Nanobody variants against a dTTP/UTP pyrophosphatase

The target was a dTTP/UTP pyrophosphatase from Pseudomonadota: MSSSKGALISNFLRSDGPRRESLREEAARLKPTSRRTGLRPRLVLASASPRRLTLLGQAGIEPDGLRPASIDETPKRGEMPRSLVSRLARAKAETARDQIANDKDLADAFVLAADTIVAVGRRILVKPRFVEEAAESLQLLSGRNHRVLTGICLITPDDRVRMKIVDTRVRFKRLSKEEIEAYIASREWRGKAGGYAIQGLAGCFVQKINGSYTNVVGLPLTEVVAMLLGDGYPIHFNWLKLGEADPSS

The starting binder was this nanobody: EVQLVESGGGLVQPGRSLTLSCAASGFPFSNYMMTWYRQAPGKQRELVAFIVDKATTYADSVKGRFTISRDNAKNSIYLQMNSLRPEDTALYYCAASLGDNGWRAEYVDYWGQGTQVTVSS

Predicted structure:
């Protein structure tokens, strides 16, 4: 992990800034919110999702630890989709925060958690474990708009809790019986909210997205990056370091 | 078609070290979470460690003693087990998963057959 990735701030700001060294000096002085000595705050992702890890990697963010939480994810009777994702994201973040409390390297890390569901109206679709559940979900989504909701919870090193809910509308084309059967046979549906993965074969089913593609994959990067920056996690410093590295290597 | 083949188990004395290997084939290995589980006689299967890309996580009972690693070029993962204790005696399983909850046993996509580790004086 010798070099880090840079920030979203455009070259426009670099070309318009007072001088190059001054901007680098300001980036290097970004105050960490960590209570420990050092300039690099730690980040724990309260998830083991490969997709979420890949998405964070696209933004130059590499968590220092993964702490997925074993919590009851069953919706409460009558629970609305927004309430569910908010409750679960917070529970995952708080559980991970408790787990790292005695970890000498991670005790004062930022904790990031997320929970993603697919809903049609108030109906929350499960993560299917069985073929019948997957078929039912795809039939319900066929030819219809649905919502992908992600709750994001960030707990700062000083125990401040930040919450955000990201709602993205997705439209499926009508799916033939043959398409549903072939998709189920592919096994891509397994363990996915709504029974599909937009970044895979189910990308062929999506006619329109109104909102965030990364949210539909599993973690809305625009909002996550904004939350991290807003609480002092230095993403842009990492992007500046990419500009110093040899890109050919 | 898909295979996960564990090796490196055996009988060792307490305090010694052992390295487990798991060779994978039949799936796009680098995209998967890879996990070591273990099951002691009469007990439930438990998570030992998992690795997603470069990120690693360990059960509290093995933290500081065990190290998981992966080599995508060889389609293999490893478990370096140091300072072994009798409580580490178990059948050790390699597991692979792509889904979001793949660190939980019920969401594992592929299992190996296991390799026995016995720690006994």

The site centred on a largely nonpolar patch formed by target A48, P50, L53, L66 and P68, bordered by basic residues including R51, K127, R129 and R190. Numbering is sequential along each chain and follows no antibody scheme. All structures, and every verdict on whether binding rose, fell or held, came from computation rather than measurement. Each candidate was built on the working design, meaning the best so far.

Candidate 1 was M33Y + W103F. Binder M33 in CDR1 rested on target A48, and W103 in CDR3 covered target A48, P68, A69 and S70. The pair was predicted to be harmful. Y33 still reached A48, but F103 kept only P68 and A69. Either the bulkier tyrosine or the smaller ring at 103 could have spoiled the fit.

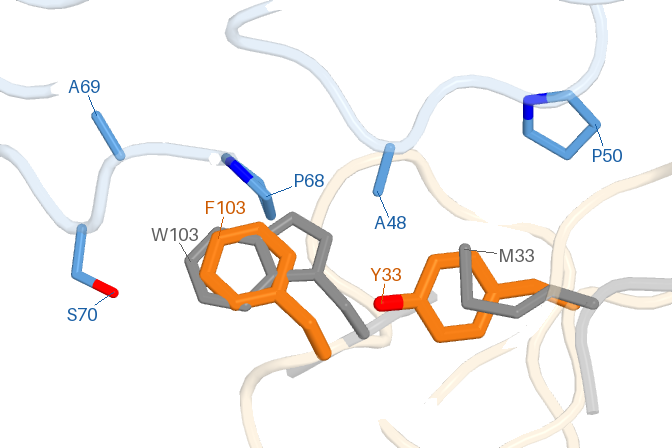
W103F and M33Y, with old side chains gray, new ones orange, and target A48, P50, P68, A69 and S70 blue. In every panel, a dashed line is a polar contact in that particular model; the description keeps to bonds found in a majority of the models.

Candidate 2 combined T57D + N101W. Binder T57 in CDR2 hydrogen-bonded to the backbone of target L66, while N101 in CDR3 grazed target E73 and K127. It scored far below the working design. D57 traded the hydrogen bond for packing on L66 and a salt bridge with target R67, and W101 lay against K127. The cost of desolvating a carboxylate or accommodating an indole may have outweighed these contacts.

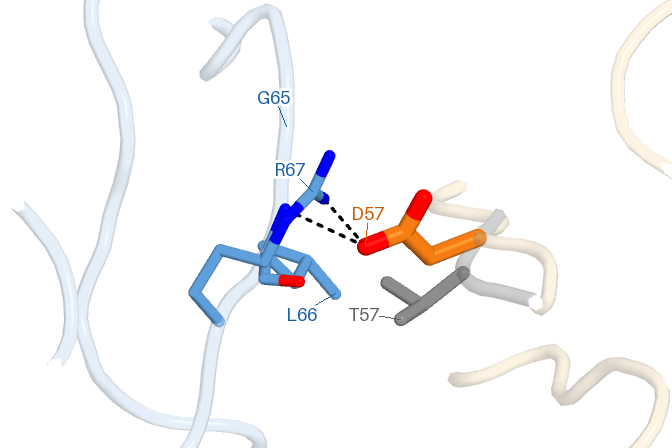
T57D beside target G65, L66 and R67.

Candidate 3, M33V + V52L, altered the methionine on target A48 and a CDR2 valine seated among target P50, L53 and L66. It was predicted to be severely damaging. V33 met P50 instead of A48, and L52 lost L66. Both swaps preserved hydrophobicity, so shape probably mattered here.

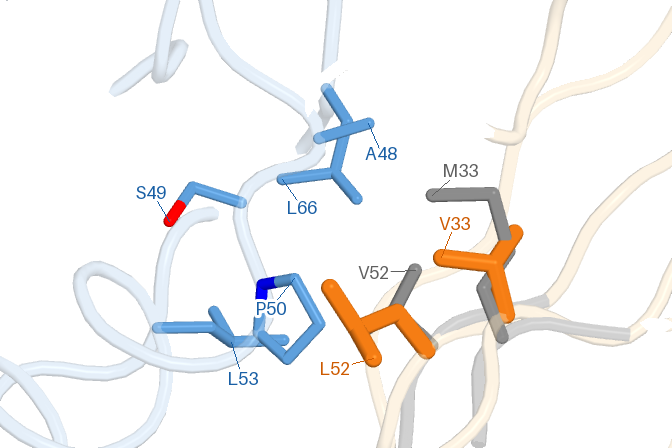
V52L and M33V with target A48, S49, P50, L53 and L66.

Candidate 4 carried A55E + E106L. Binder A55 in CDR2 sat against target L66, and E106 in CDR3 brushed target R129. The result fell far below the working design. No reliable pose emerged, leaving no contacts to explain why.

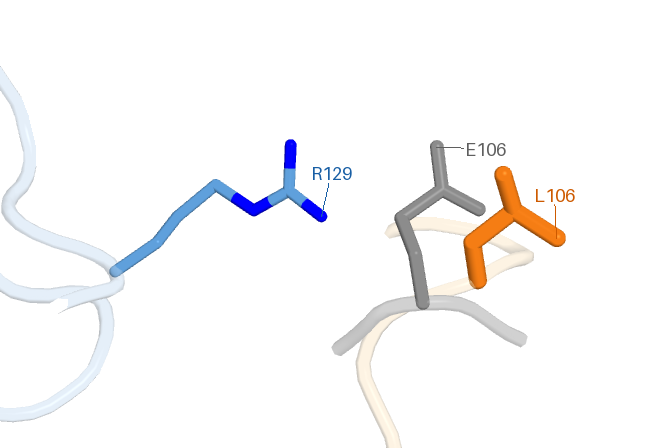
E106L near target R129, with the variant laid onto the earlier design's pose.

Candidate 5 was D53Q + N101D. Binder D53 in CDR2 scarcely reached target L53, and N101 made only glancing contact with target E73 and K127. The pair was predicted to be advantageous and entered the working design. Q53 hydrogen-bonded to target T54 and the backbone of P50, while D101 formed a salt bridge with K127. Glutamine's longer reach and hydrogen-bond donor, aspartate's complementary charge, or both could account for the gain.

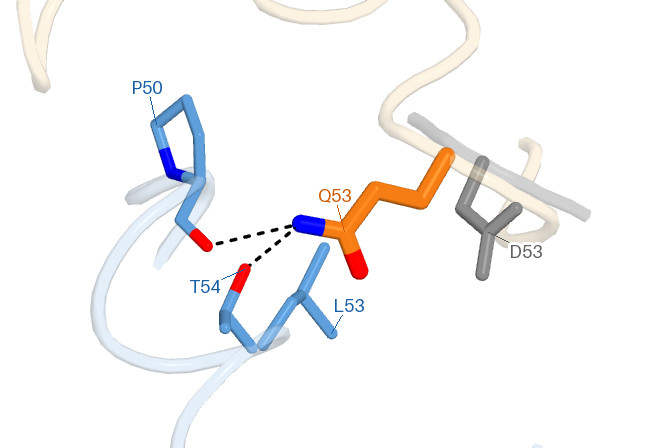
D53Q beside target P50, L53 and T54.

Candidate 6, Q53D + W103F, replaced that glutamine on target P50 and T54 and the tryptophan over target A48 and P68 to S70. It was predicted to be tolerated, scoring about level, and the working design stood. D53 lost both hydrogen bonds, F103 kept the tryptophan's partners, and binder D100 gained a backbone hydrogen bond with target G191. This hinted that N101D mattered more in candidate 5 and M33Y in candidate 1, although the two swaps here could have offset each other.

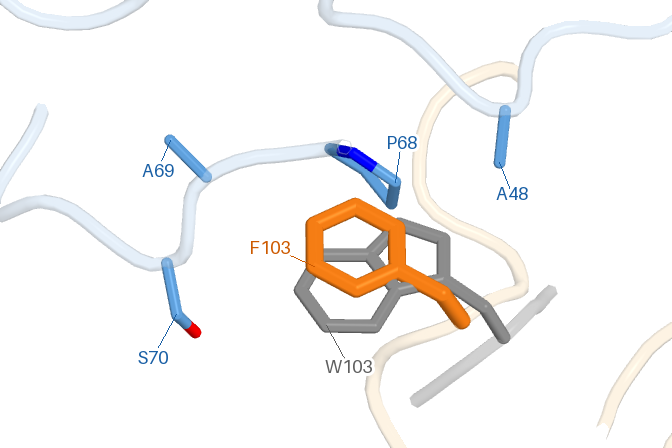
W103F against target A48, P68, A69 and S70.

Candidate 7 paired F50Q + D109N. Binder F50 in CDR2 lay on target A48 and P68, and D109 in CDR3 formed salt bridges with target R187 and R190. The swaps were predicted to be very harmful. Q50 hardly reached its partners, N109 hydrogen-bonded to R187 without either bridge, and binder Q53 and T57 lost their bonds to the target backbone. Removing the aromatic ring plausibly loosened CDR2, though the lost charge may have contributed.

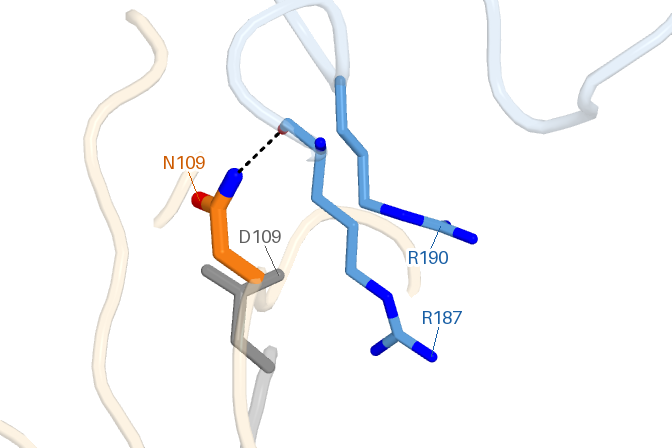
D109N with target R187 and R190.

Candidate 8 was D100L + D101S. Binder D100 hydrogen-bonded to target S49 and paired with R51, while D101 paired with target K127. It scored far below the working design and could not be placed on the target with confidence. Losing two acids that faced basic residues was a plausible cause, but there were no contacts to confirm it.

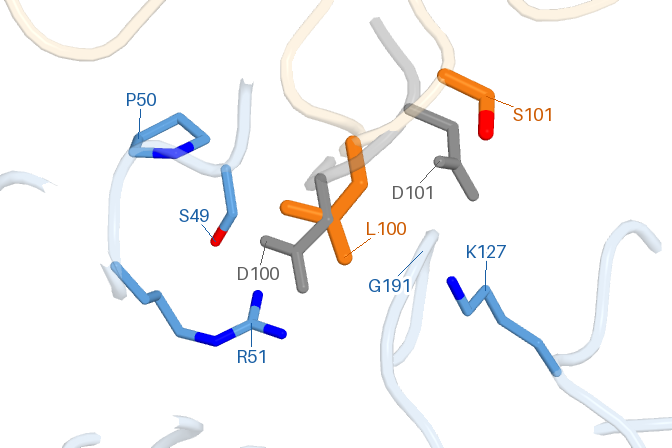
D100L and D101S with target S49, P50, R51, K127 and G191.

Candidate 9 introduced Q53W + V108D. Binder Q53 bonded to target P50 and T54, and V108 in CDR3 skimmed target R190. The combination was predicted to be strongly damaging. W53 leaned on target G57, and D108 made no salt bridge with R190. Binder D100 lost its bond to target S49, D101 its bridge to K127, and W103 its contact with A48, suggesting that added bulk or charge had unsettled CDR3.

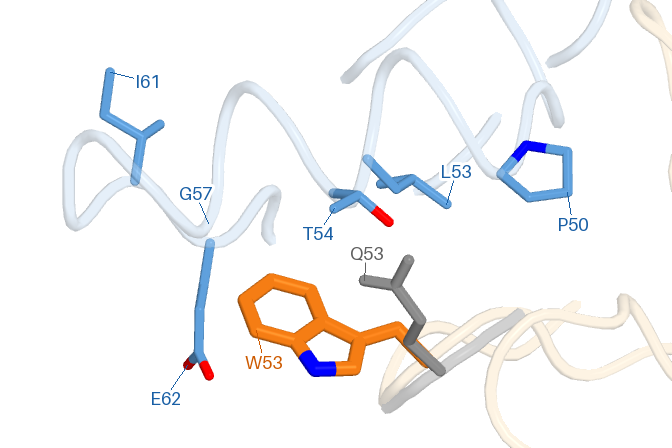
Q53W among target P50, L53, T54, G57, I61 and E62.

Candidate 10 was N31E + A55K. Binder N31 in CDR1 had no steady partner, and A55 touched target L66. This one scored above the working design and replaced it. E31 only grazed target P50, whereas K55 lay along target L53, E62 and L66, forming a salt bridge with E62 and a hydrogen bond to the P63 backbone. Binder Q53 lost its bond to P50. The lysine's long stem and charged tip offered the likelier explanation, though neither swap was tested alone.

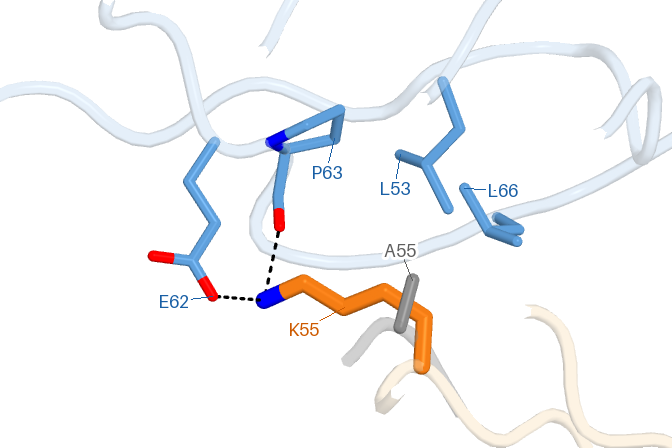
A55K with target L53, E62, P63 and L66.

Candidate 11, V52M + W103Y, changed the valine on target P50, L53 and L66 and the tryptophan on target A48 and P68 to S70. It was predicted to be highly damaging. M52 picked up target A48 and S49 but left L66, Y103 hydrogen-bonded to the backbone of A69 and S70, and binder F50 lost A48. The longer methionine may have crowded F50, and the new polar bonds apparently did not compensate.

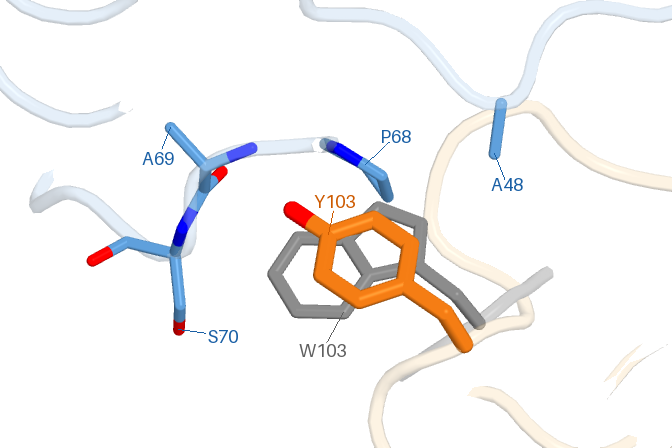
W103Y against target A48, P68, A69 and S70.

Candidate 12 combined T57K + D109W. Binder T57 bonded to the target L66 backbone, and D109 paired with target R190. The swaps were predicted to be harmless but brought no gain and were not kept. K57 lay against target R67 and P68, W109 packed against R190 with a backbone hydrogen bond to it, and binder V52 lost L66. New packing seemingly made up for the lost interactions, which also cast more suspicion on F50Q in candidate 7.

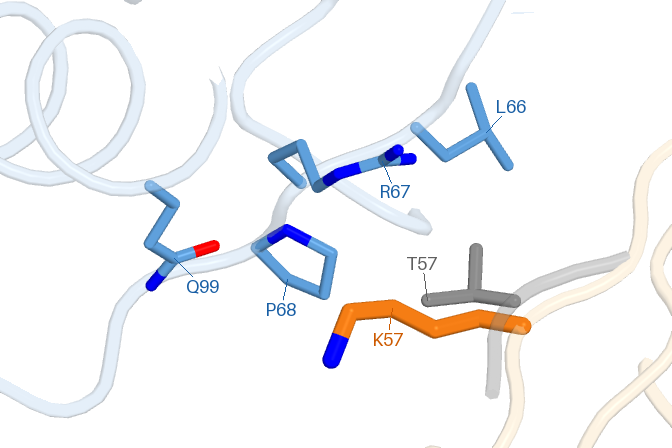
T57K near target L66, R67, P68 and Q99.

Candidate 13 was K55Q + D100Y. Binder K55 engaged target L53, E62, P63 and L66, while D100 bonded to target S49 and G191 and bridged to R51 and K127. It scored below the working design. Q55 kept all but E62, whereas Y100 merely brushed target A48 and K127. The pose shifted, with binder M33 and F50 leaving A48 and D101 losing its bridge. Loss of the aspartate's polar network seemed the likelier cause.

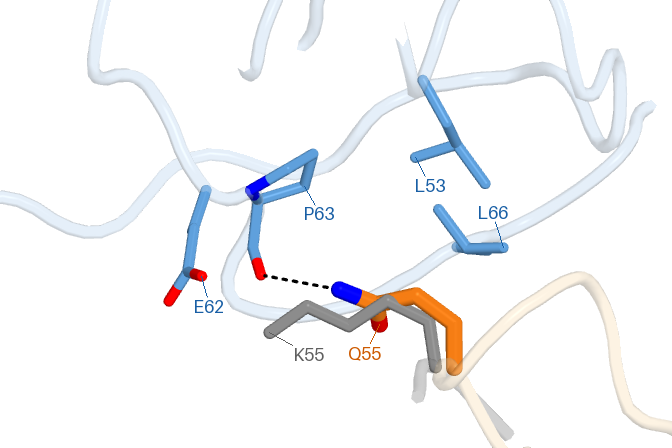
K55Q with target L53, E62, P63 and L66.

Candidate 14 placed L98D + G99P in CDR3. Binder L98 lightly touched target P50 and K192, as G99 did target P50, R190 and G191. The pair was predicted to be very harmful. In a shifted pose, D98 grazed R190 and P99 pressed on target A48 and P50, while binder D100 lost its S49 bond and W103 lost A48 and A69. Proline may have blocked a loop shape that glycine allowed, or the new acid may have fitted poorly.

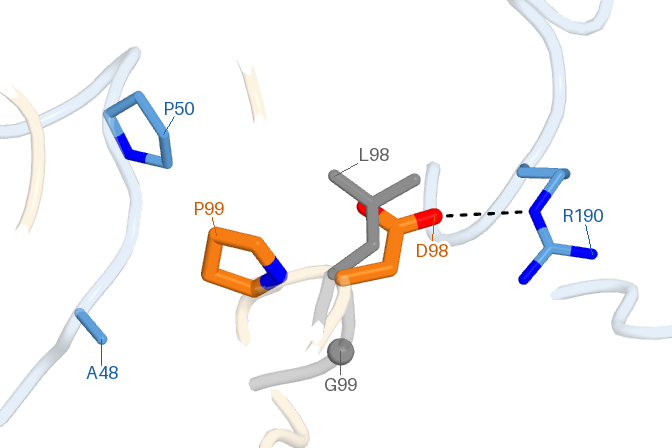
G99P and L98D with target A48, P50 and R190, the old binder laid onto the new pose.

Candidate 15 carried K55L + R104K. Binder K55 lay on target L53 and L66 and bonded to E62 and P63, and R104 in CDR3 hydrogen-bonded to the backbone of target I71. The swaps were predicted to be helpful, and both were carried forward. L55 nestled against L53, P63 and L66, while K104 scarcely touched target E73. Since the gain came despite lost polar bonds, hydrophobic fit at 55 probably mattered more than charge, though R104K may have shared the credit.

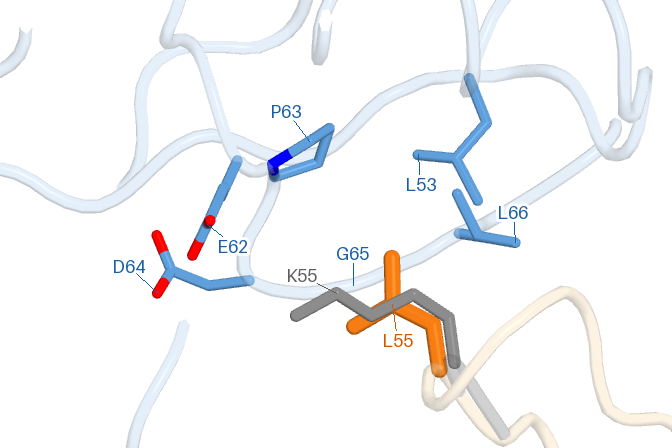
K55L among target L53, E62, P63, D64, G65 and L66.

Candidate 16 was T57M + K104E. Binder T57 still bonded to the target L66 backbone, and K104 lay at the edge of target E73. It came in below the working design. M57 gave up the bond and rested on target P68, E104 brushed target S70, and binder E106 lost contact with target R129. Candidate 12 had tolerated losing the same bond, so weaker compensation or the charge reversal at 104 may have been responsible.

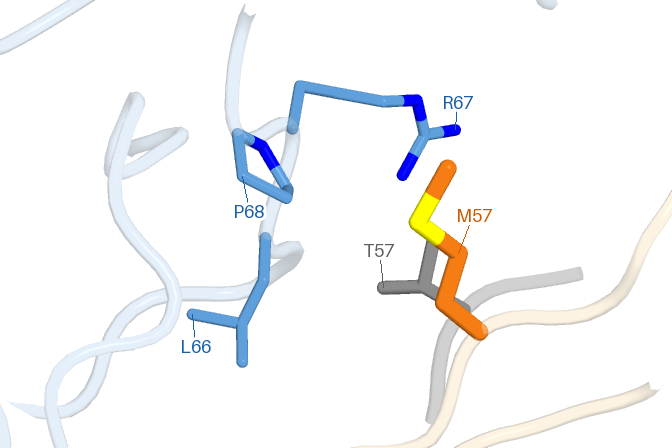
T57M beside target L66, R67 and P68.

The best design overall was candidate 15, which carried N31E + D53Q + A55L + N101D + R104K relative to the start. It scored far above the start, with a confidently predicted interface.

Its sequence was: EVQLVESGGGLVQPGRSLTLSCAASGFPFSEYMMTWYRQAPGKQRELVAFIVQKLTTYADSVKGRFTISRDNAKNSIYLQMNSLRPEDTALYYCAASLGDDGWKAEYVDYWGQGTQVTVSS

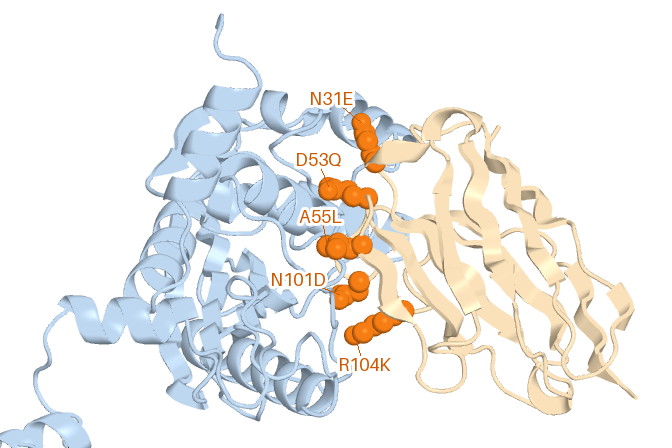
The whole final complex, with the target pale blue, the binder pale orange and side chains that differ from the start as orange spheres.

The predictions favored a closely fitted hydrophobic centre, with binder M33, F50, V52 and W103 covering target A48, P50, L53, L66 and P68 to S70. That meant aromatic rings at 50 and 103, a compact valine at 52 and methionine at 33. Leucine at binder 55 extended this surface over target L53, P63 and L66.

Around that centre they favored well-placed CDR3 acids: binder D100 against target S49 and R51, and D101 against target K127. Binder Q53 and T57 supplied hydrogen bonds to target T54 and the L66 backbone, and D109 paired with target R190, though each of these three was replaced in one candidate without net loss.

The predictions argued against resizing binder 33 or 52, making 50 polar, removing the acid at 100, or putting proline at 99. Nor did a basic rim make every acid welcome, since candidates with new ones at binder 55, 57, 98, 104 or 108 all scored lower. Because the swaps came in pairs, these preferences for individual positions remained inferences.